# Reading a minibinder's interface with a TIR domain-containing protein

The target was a TIR domain-containing protein, and the sequence used may represent just one domain of it.

Target sequence: MPSPQLRVFISYPTSDGLDKARQAANLLKQVGLQVWIWHHSKTAGALTWREISNCIVNESDLVLYICTASSCQSWGQGQEAGYALNHRRKVIVVAIDAAMVPLELTARCYERVPSAQFVEKLRGIAINLPEITNRIQKLDDSVAATDLR

The site combined a helical patch (L103, T106), a strand (Y110, R112) and the loops around them, together with the end of the target chain, D147 to R149. A 65-residue minibinder faced this surface with its second and third helices.

Starting binder: MSLEERFDKLALEFEKNPESKDLLFRLQILLNEIFKSGSKKAPYYEKRFKKYVFIYLKRIKELRQ

Computed backbone of the complex, before any changes:
Amino acid sequence: MPSPQLRVFISYPTSDGLDKARQAANLLKQVGLQVWIWHHSKTAGALTWREISNCIVNESDLVLYICTASSCQSWGQGQEAGYALNHRRKVIVVAIDAAMVPLELTARCYERVPSAQFVEKLRGIAINLPEITNRIQKLDDSVAATDLR
Amino acid sequence: MSLEERFDKLALEFEKNPESKDLLFRLQILLNEIFKSGSKKAPYYEKRFKKYVFIYLKRIKELRQ
Repeated sequence: MPSPQLRVFISYPTSDGLDKARQAANLLKQVGLQVWIWHHSKTAGALTWREISNCIVNESDLVLYICTASSCQSWGQGQEAGYALNHRRKVIVVAIDAAMVPLELTARCYERVPSAQFVEKLRGIAINLPEITNRIQKLDDSVAATDLR
Repeated sequence: MSLEERFDKLALEFEKNPESKDLLFRLQILLNEIFKSGSKKAPYYEKRFKKYVFIYLKRIKELRQ
């Protein structure tokens, strides 16, 4: 059997990040990773915070944070990122164009990508994600992001 | 002053008070404005800002000993 199987939780703002989140989910699945991608709004299929927080801590090895112009105002992303950092989940940020990265995440591994190159750049990140995750684990920055909130 | 000059000046103040979350946040706002302006120097300022975040985090960790 091939080696696993990082489990990636995709955090994105529903207002302007869904298409990129879907593209990321597809690319991550193509390289053999398990992916969680959730809808934060709507009627049927919405998950409770209990379900989302459980997924981040118990069903995911890392959070891929899709950072758009809406991310600093996204209550859902803020909850997801804060919870992940408080439970020592690894957070990797992909910042789109000139999106402002939330201050608590700027000490994390992040890459800024032009929207027009998102698929190309995300494919490179996805292929290298296991190595990137191992480097993040060695850094061990337990103080950082909660204090910046 | 230009946005870049304002950033440089505020960064000197931050270097004197690296435990100041307020100064760090104000630096981030200027960085965002530098990006919005289309400045070709924005990546340079982003790299500097990331270093200031690490300086802040190190300082806060020391103070919580």

Every structure and every effect on binding described here came from a computational prediction, and none was measured. Each trial mutated the best design up to that point, called the parent.

## Trial 1: F25→M + E46→Q

Binder F25, on helix 2, rested against target L103. E46, on helix 3, lay against target Y110, hydrogen-bonded to it and formed a salt bridge with target R112. F25→M + E46→Q left the design a weaker predicted binder.

No reliable pose emerged. Glutamine cannot make the salt bridge, which may have mattered, but the two mutations could not be judged separately.

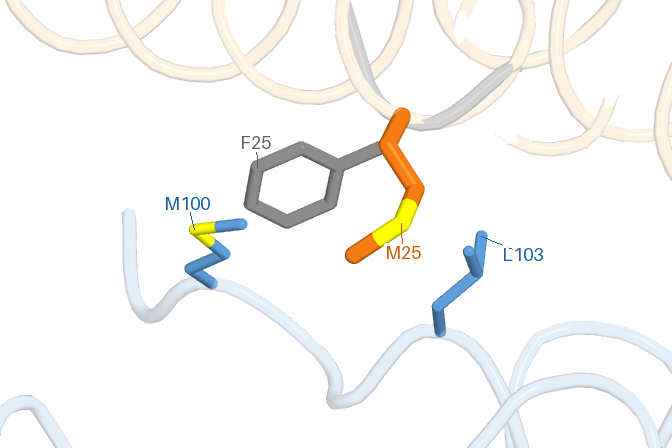
F25→M overlaid on the parent's pose, with the old side chain in gray, the new one in orange and target M100 and L103 in blue. Dashes in these pictures mark polar contacts in a single prediction; some don't hold up in repeat predictions, and the text doesn't count them.

## Trial 2: K50→P

Binder K50, a turn along helix 3 from E46, leaned on target Y110. Honestly, the K50→P mutant looked like a step backward in the prediction.

Its position on the target was uncertain. Proline lacks the backbone NH that a helix needs, so it may have distorted helix 3 as well as removing the lysine's contact.

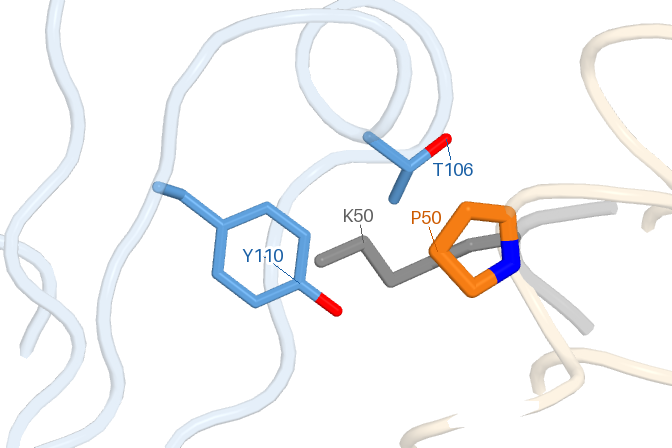
K50→P superposed on the parent's pose, beside target T106 and Y110.

## Trial 3: E46→R

This mutation reversed the charge of binder E46, the partner of target Y110 and R112. The predicted consequence of E46→R was weakened binding.

There was no dependable complex to inspect, but an arginine facing R112 would plausibly have turned an attraction into a repulsion.

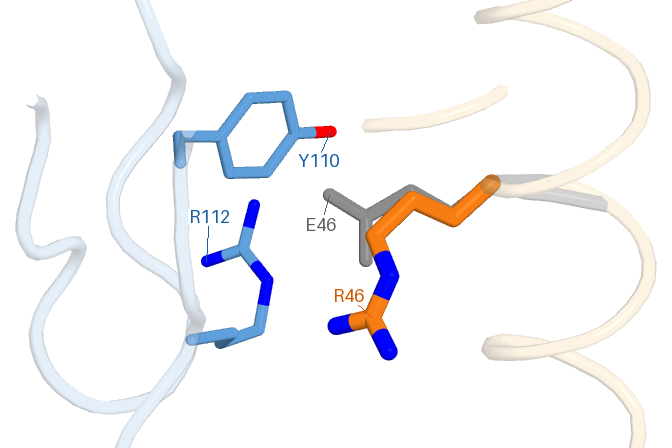
E46→R laid onto the parent's pose, with target Y110 and R112.

## Trial 4: F25→W + F35→Q

Both phenylalanines sat on binder helix 2, F25 against target L103 and F35 against target A98 and R112. F25→W + F35→Q left the design a weaker binder, as modelled.

The mutant could not be placed with confidence. Either the extra bulk at 25 or the loss of nonpolar surface at 35 could have been responsible.

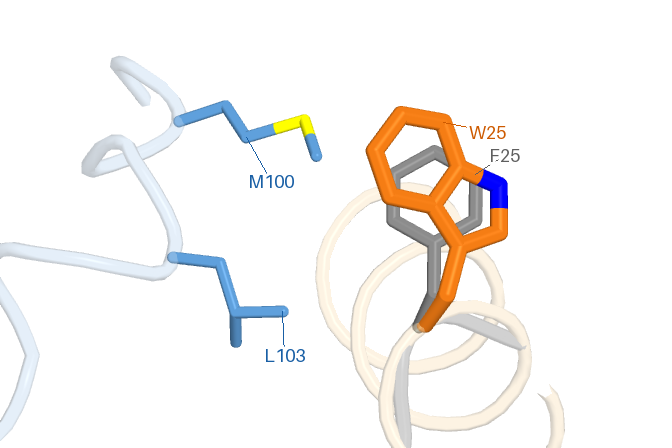
F25→W overlaid on the parent's pose, near target M100 and L103.

## Trial 5: F35→V

Here binder F35, whose ring covered target A98 and R112, gave way to a much smaller hydrophobic residue. In the prediction, the F35→V mutant looked like a wash, and the parent was retained.

Valine reached both target residues, although binder F25 lost its contact with target L103. Apparently position 35 did not require an aromatic ring.

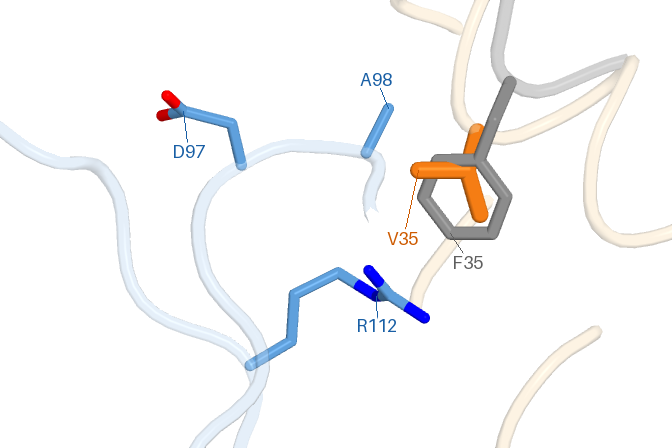
F35→V with target D97, A98 and R112.

## Trial 6: K50→N

Binder K50, lying against target Y110, was replaced by a short amide. The computed consequence of K50→N was weaker binding.

No trustworthy pose was available. Lysine has a run of methylene groups that can lie along an aromatic ring, and asparagine probably offered too little of that surface.

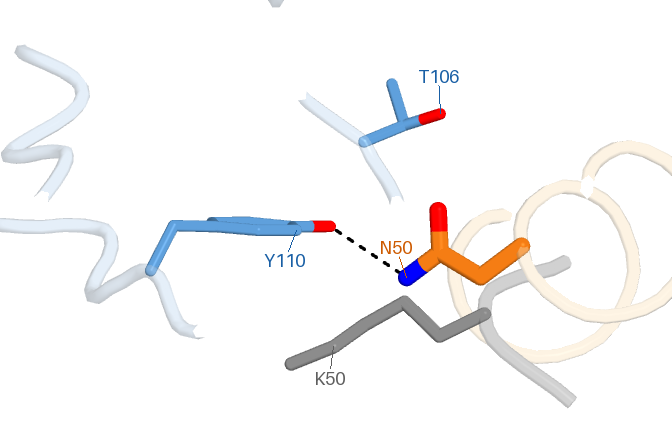
K50→N beside target T106 and Y110.

## Trial 7: Q28→H

Binder Q28, on helix 2, touched target M100 and L103 and hydrogen-bonded to the backbone of target V101. Q28→H made the design a stronger predicted binder, and it became the parent.

Histidine kept those interactions. Elsewhere, binder K21 lost its hydrogen bond to the target's L148 backbone, and binder F25 eased off L103. The contacts did not explain the gain, though a flat, less flexible imidazole may have fitted this loop better while still satisfying its backbone.

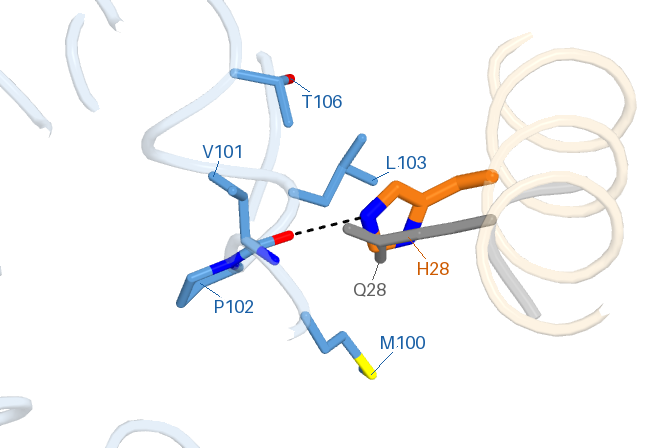
Q28→H among target M100, V101, P102, L103 and T106.

## Trial 8: K21→I

In the new parent, K21 on helix 2 hydrogen-bonded to the backbone of target D147 and R149 and lay along L148. Frankly, the K21→I mutant looked like a large step backward in predicted binding.

Isoleucine found no lasting contact with the target, and binder L57 also lost L148. The lysine's long reach and terminal amine had probably helped hold the target's tail against the binder.

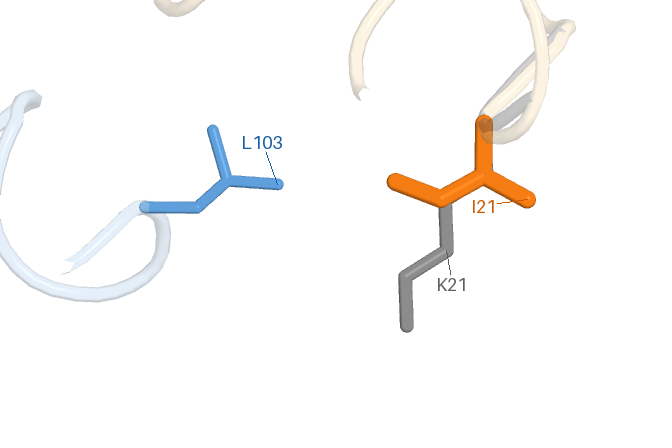
K21→I near target L103, with the parent laid onto the mutant's pose.

## Trial 9: K21→E + E46→I

Binder K21 held the backbone of the target's tail, while binder E46 engaged target Y110 and R112. The predicted consequence of K21→E + E46→I was greatly weakened binding.

No convincing pose was found. Glutamate cannot donate the lysine's hydrogen bonds, and isoleucine cannot form a salt bridge, so either or both may have done the damage.

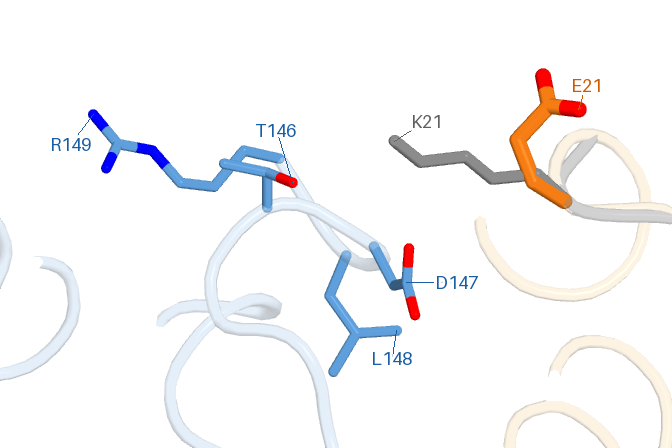
K21→E superposed on the parent's pose, with target T146, D147, L148 and R149.

## Trial 10: K50→E

This mutation put an acid where binder K50 met target Y110. K50→E left the design a weaker binder in the prediction.

The glutamate settled against target T106 instead, and binder E46 lost both its hydrogen bond and its packing with Y110. A second carboxylate one turn from E46 may have upset the arrangement around the tyrosine.

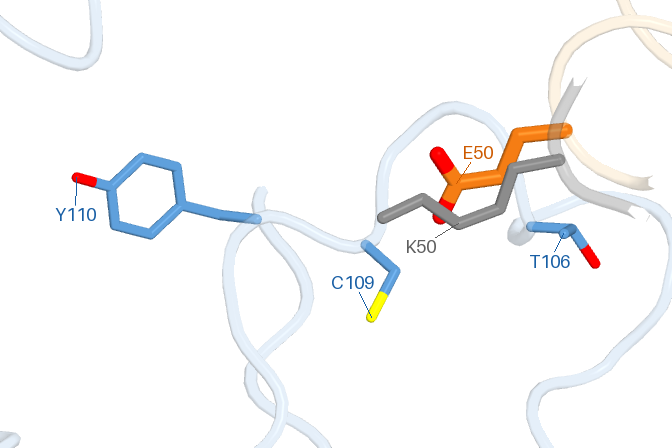
K50→E with target T106, C109 and Y110.

## Trial 11: E46→Y

Binder E46, which bridged target Y110 and R112, was exchanged for a neutral aromatic residue. Honestly, the modelled E46→Y mutant looked like a major step backward.

Its binding mode was unresolved. Tyrosine can pack and hydrogen-bond, but it is bulky and uncharged, which suggested that the carboxylate itself mattered here.

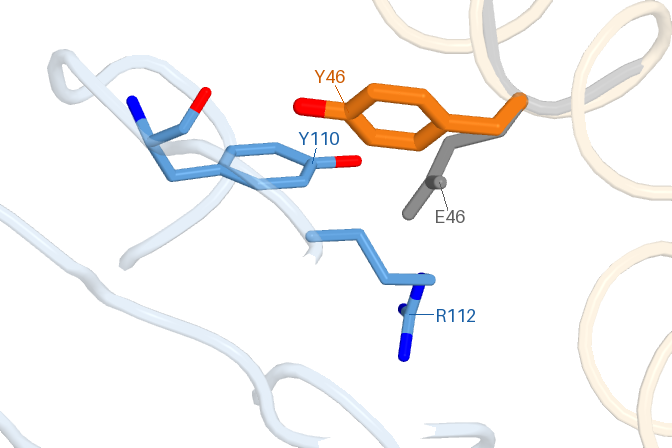
E46→Y overlaid on the parent's pose, next to target Y110 and R112.

## Trial 12: K50→I

Binder K50, against target Y110, became a branched hydrophobic residue. The computed consequence of K50→I was strengthened binding, and I50 joined H28 in the parent.

Isoleucine sat on Y110, and the contacts of binder E46 stayed intact. The useful part of the lysine had probably been its hydrocarbon stem, and isoleucine supplied similar surface with no charge and less flexibility.

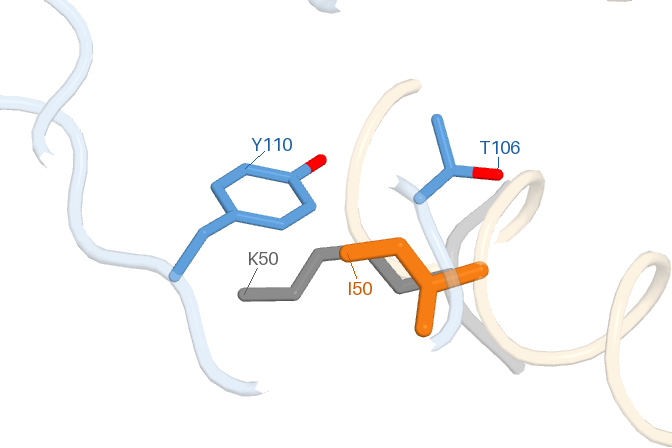
K50→I beside target T106 and Y110.

## Trial 13: I50→N

Binder I50, now resting on target Y110, was swapped for a polar residue of similar size. I50→N left the design a far weaker predicted binder.

Asparagine hydrogen-bonded to the backbone of target T106, and neither it nor binder E46 held Y110. Binder K21 traded its backbone bond to target R149 for one to D147, binder Y56 gained a hydrogen bond to D147, and binder L57 reached target L139. These additions apparently could not repay the loss of Y110, echoing trial 10.

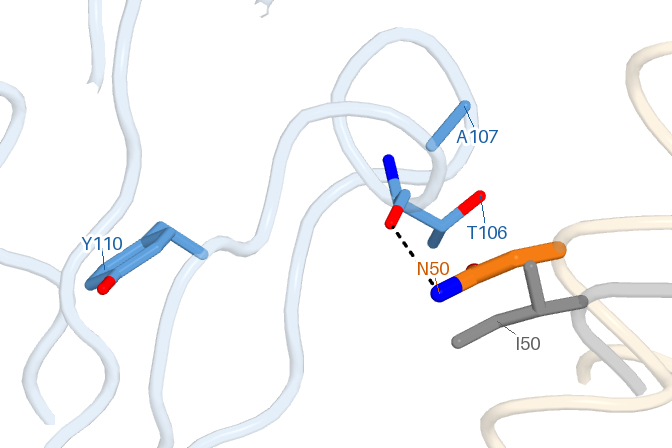
I50→N with target T106, A107 and Y110.

## Trial 14: F35→Q + R64→N

Binder F35 covered target A98 and R112, and R64, at the end of helix 3, formed a salt bridge with target D147. The F35→Q + R64→N mutant looked like a serious step backward in the prediction.

It had no well-defined pose. A hydrophobic group and a charge were removed together, so the cost of losing R64 remained unknown.

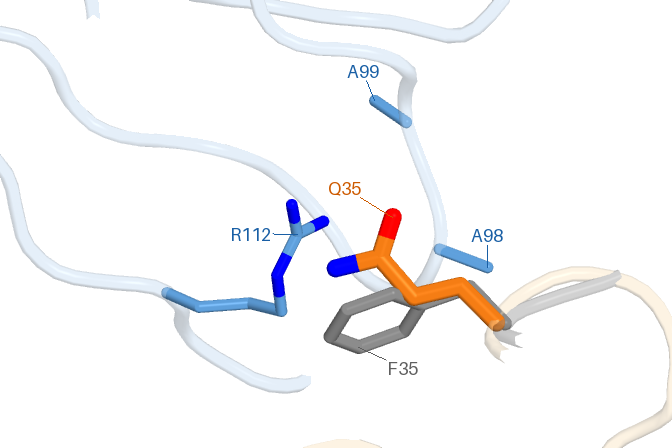
F35→Q laid onto the parent's pose, near target A98, A99 and R112.

## Trial 15: F25→R + I29→M

On binder helix 2, F25 by now only grazed target L103, and I29 had no persistent target contact. The predicted consequence of F25→R + I29→M was stronger binding, and both mutations were carried forward.

R25 merely brushed target L103, L148 and R149, and M29 still had no steady partner. However, binder K21 gained a hydrogen bond to the target's D147 backbone, and binder L24 regained contact with L103. The benefit may therefore have been indirect, and it could not be assigned to either mutation.

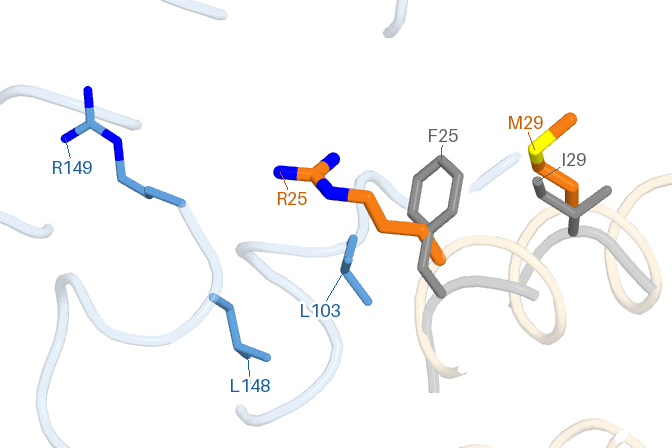
F25→R + I29→M with target L103, L148 and R149.

## Trial 16: N32→H

Binder N32, on helix 2, lay against target M100. N32→H left the design about as good a predicted binder as before, so the parent kept its asparagine.

Histidine touched the same methionine. Either side chain seemed able to provide this contact, and the ring added no new partner.

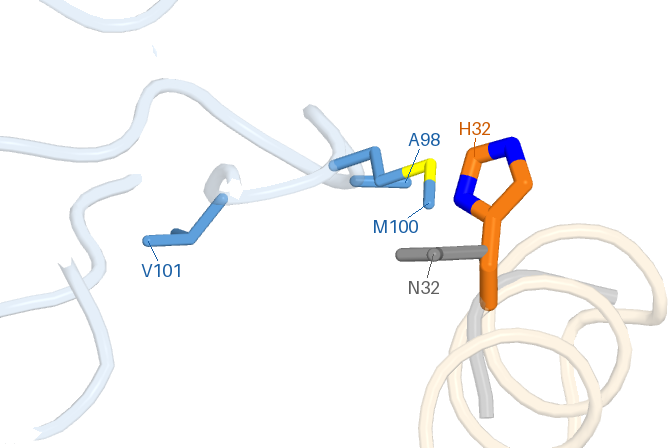
N32→H near target A98, M100 and V101.

## Trial 17: F35→Q

Binder F35, against target A98 and R112, was changed to glutamine on its own. Honestly, the F35→Q mutant looked like a big step backward in modelled binding.

Again no reliable pose emerged. Since valine had been tolerated in an earlier parent, polarity was a likelier problem than size. This mutation may also have contributed to the losses in trials 4 and 14, though that did not clear its partners.

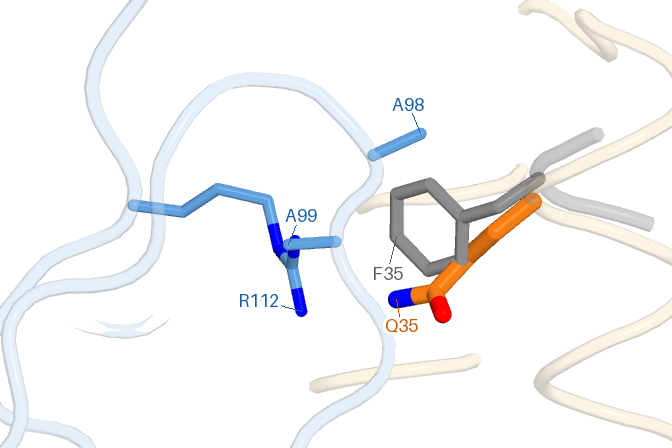
F35→Q superposed on the parent's pose, with target A98, A99 and R112.

## Trial 18: L57→F

Binder L57, on helix 3, made a leucine-to-leucine contact with target L148. The computed consequence of L57→F was weakened binding.

Phenylalanine kept L148 and added target A107, V143 and A144. Meanwhile, binder K21 lost its bond to the target's R149 backbone, and binder H28 and V53 lost their respective contacts with target P102 and L148. The larger ring probably won its local contacts by shifting the rest of the interface.

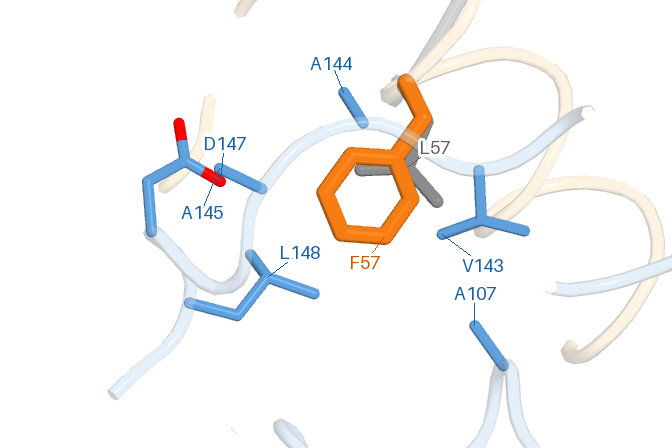
L57→F among target A107, V143, A144 and L148.

## Trial 19: L24→F + F54→Y

Binder L24, on helix 2, touched target L103, and F54, on helix 3, touched target A107. L24→F + F54→Y left the design a much weaker predicted binder.

F24 reached both target L103 and L148, Y54 hydrogen-bonded to the A107 backbone in place of packing there, and binder V53 picked up target T106. But binder H28 came away from target M100 and P102, and K21 lost its bond to the target's D147 backbone. Added bulk may have displaced helix 2, though neither mutation was tested alone.

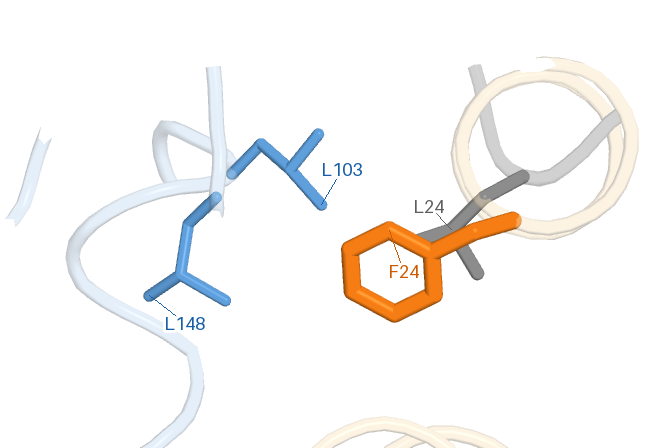
L24→F beside target L103 and L148.

## The best design

The best design came from trial 15 and carried Q28→H + K50→I + F25→R + I29→M. It was predicted to bind far better than the starting binder, and its interface was modelled with confidence.

Final binder: MSLEERFDKLALEFEKNPESKDLLRRLHMLLNEIFKSGSKKAPYYEKRFIKYVFIYLKRIKELRQ

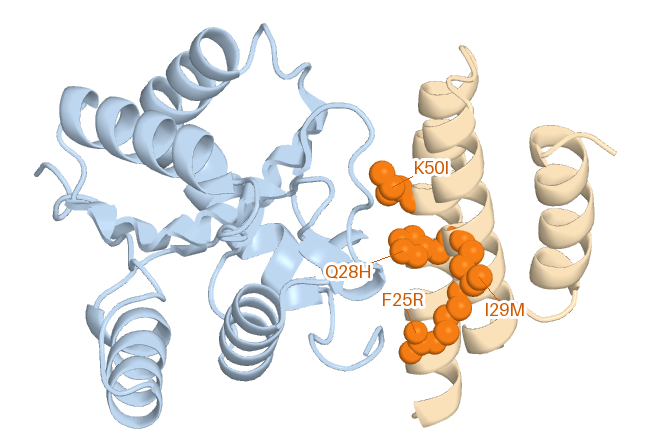
The whole final complex, with the target in pale blue, the binder in pale orange and the side chains that differ from the start as orange spheres.

## What this target wanted from a binder

At the target's Y110 and R112, the predictions favored a glutamate at binder position 46 with nonpolar support. Isoleucine was the best residue tried at 50, and either phenylalanine or valine served at 35. Along target M100 to L103, they favored histidine at binder position 28, combining packing with a backbone hydrogen bond, while 32 accepted asparagine or histidine. At the target's tail, they favored a lysine at 21 that could reach the backbone. Binder R25 and M29 helped as a pair, with little direct contact.

The remaining interface came from binder L24, F49, V53, F54, Y56 and L57, which spread hydrophobic surface over target L103, T106, A107 and L148, and from the salt bridge between binder R64 and target D147. Of these, only L57 was tested alone.

The predictions disfavored replacing binder E46 or K21, putting glutamine at 35, putting proline, asparagine or glutamate at 50, and enlarging L57 to phenylalanine. Several mutants gained contacts and still lost predicted affinity, so the designs favored were those that kept hold of the target's Y110, M100 loop and tail all at once.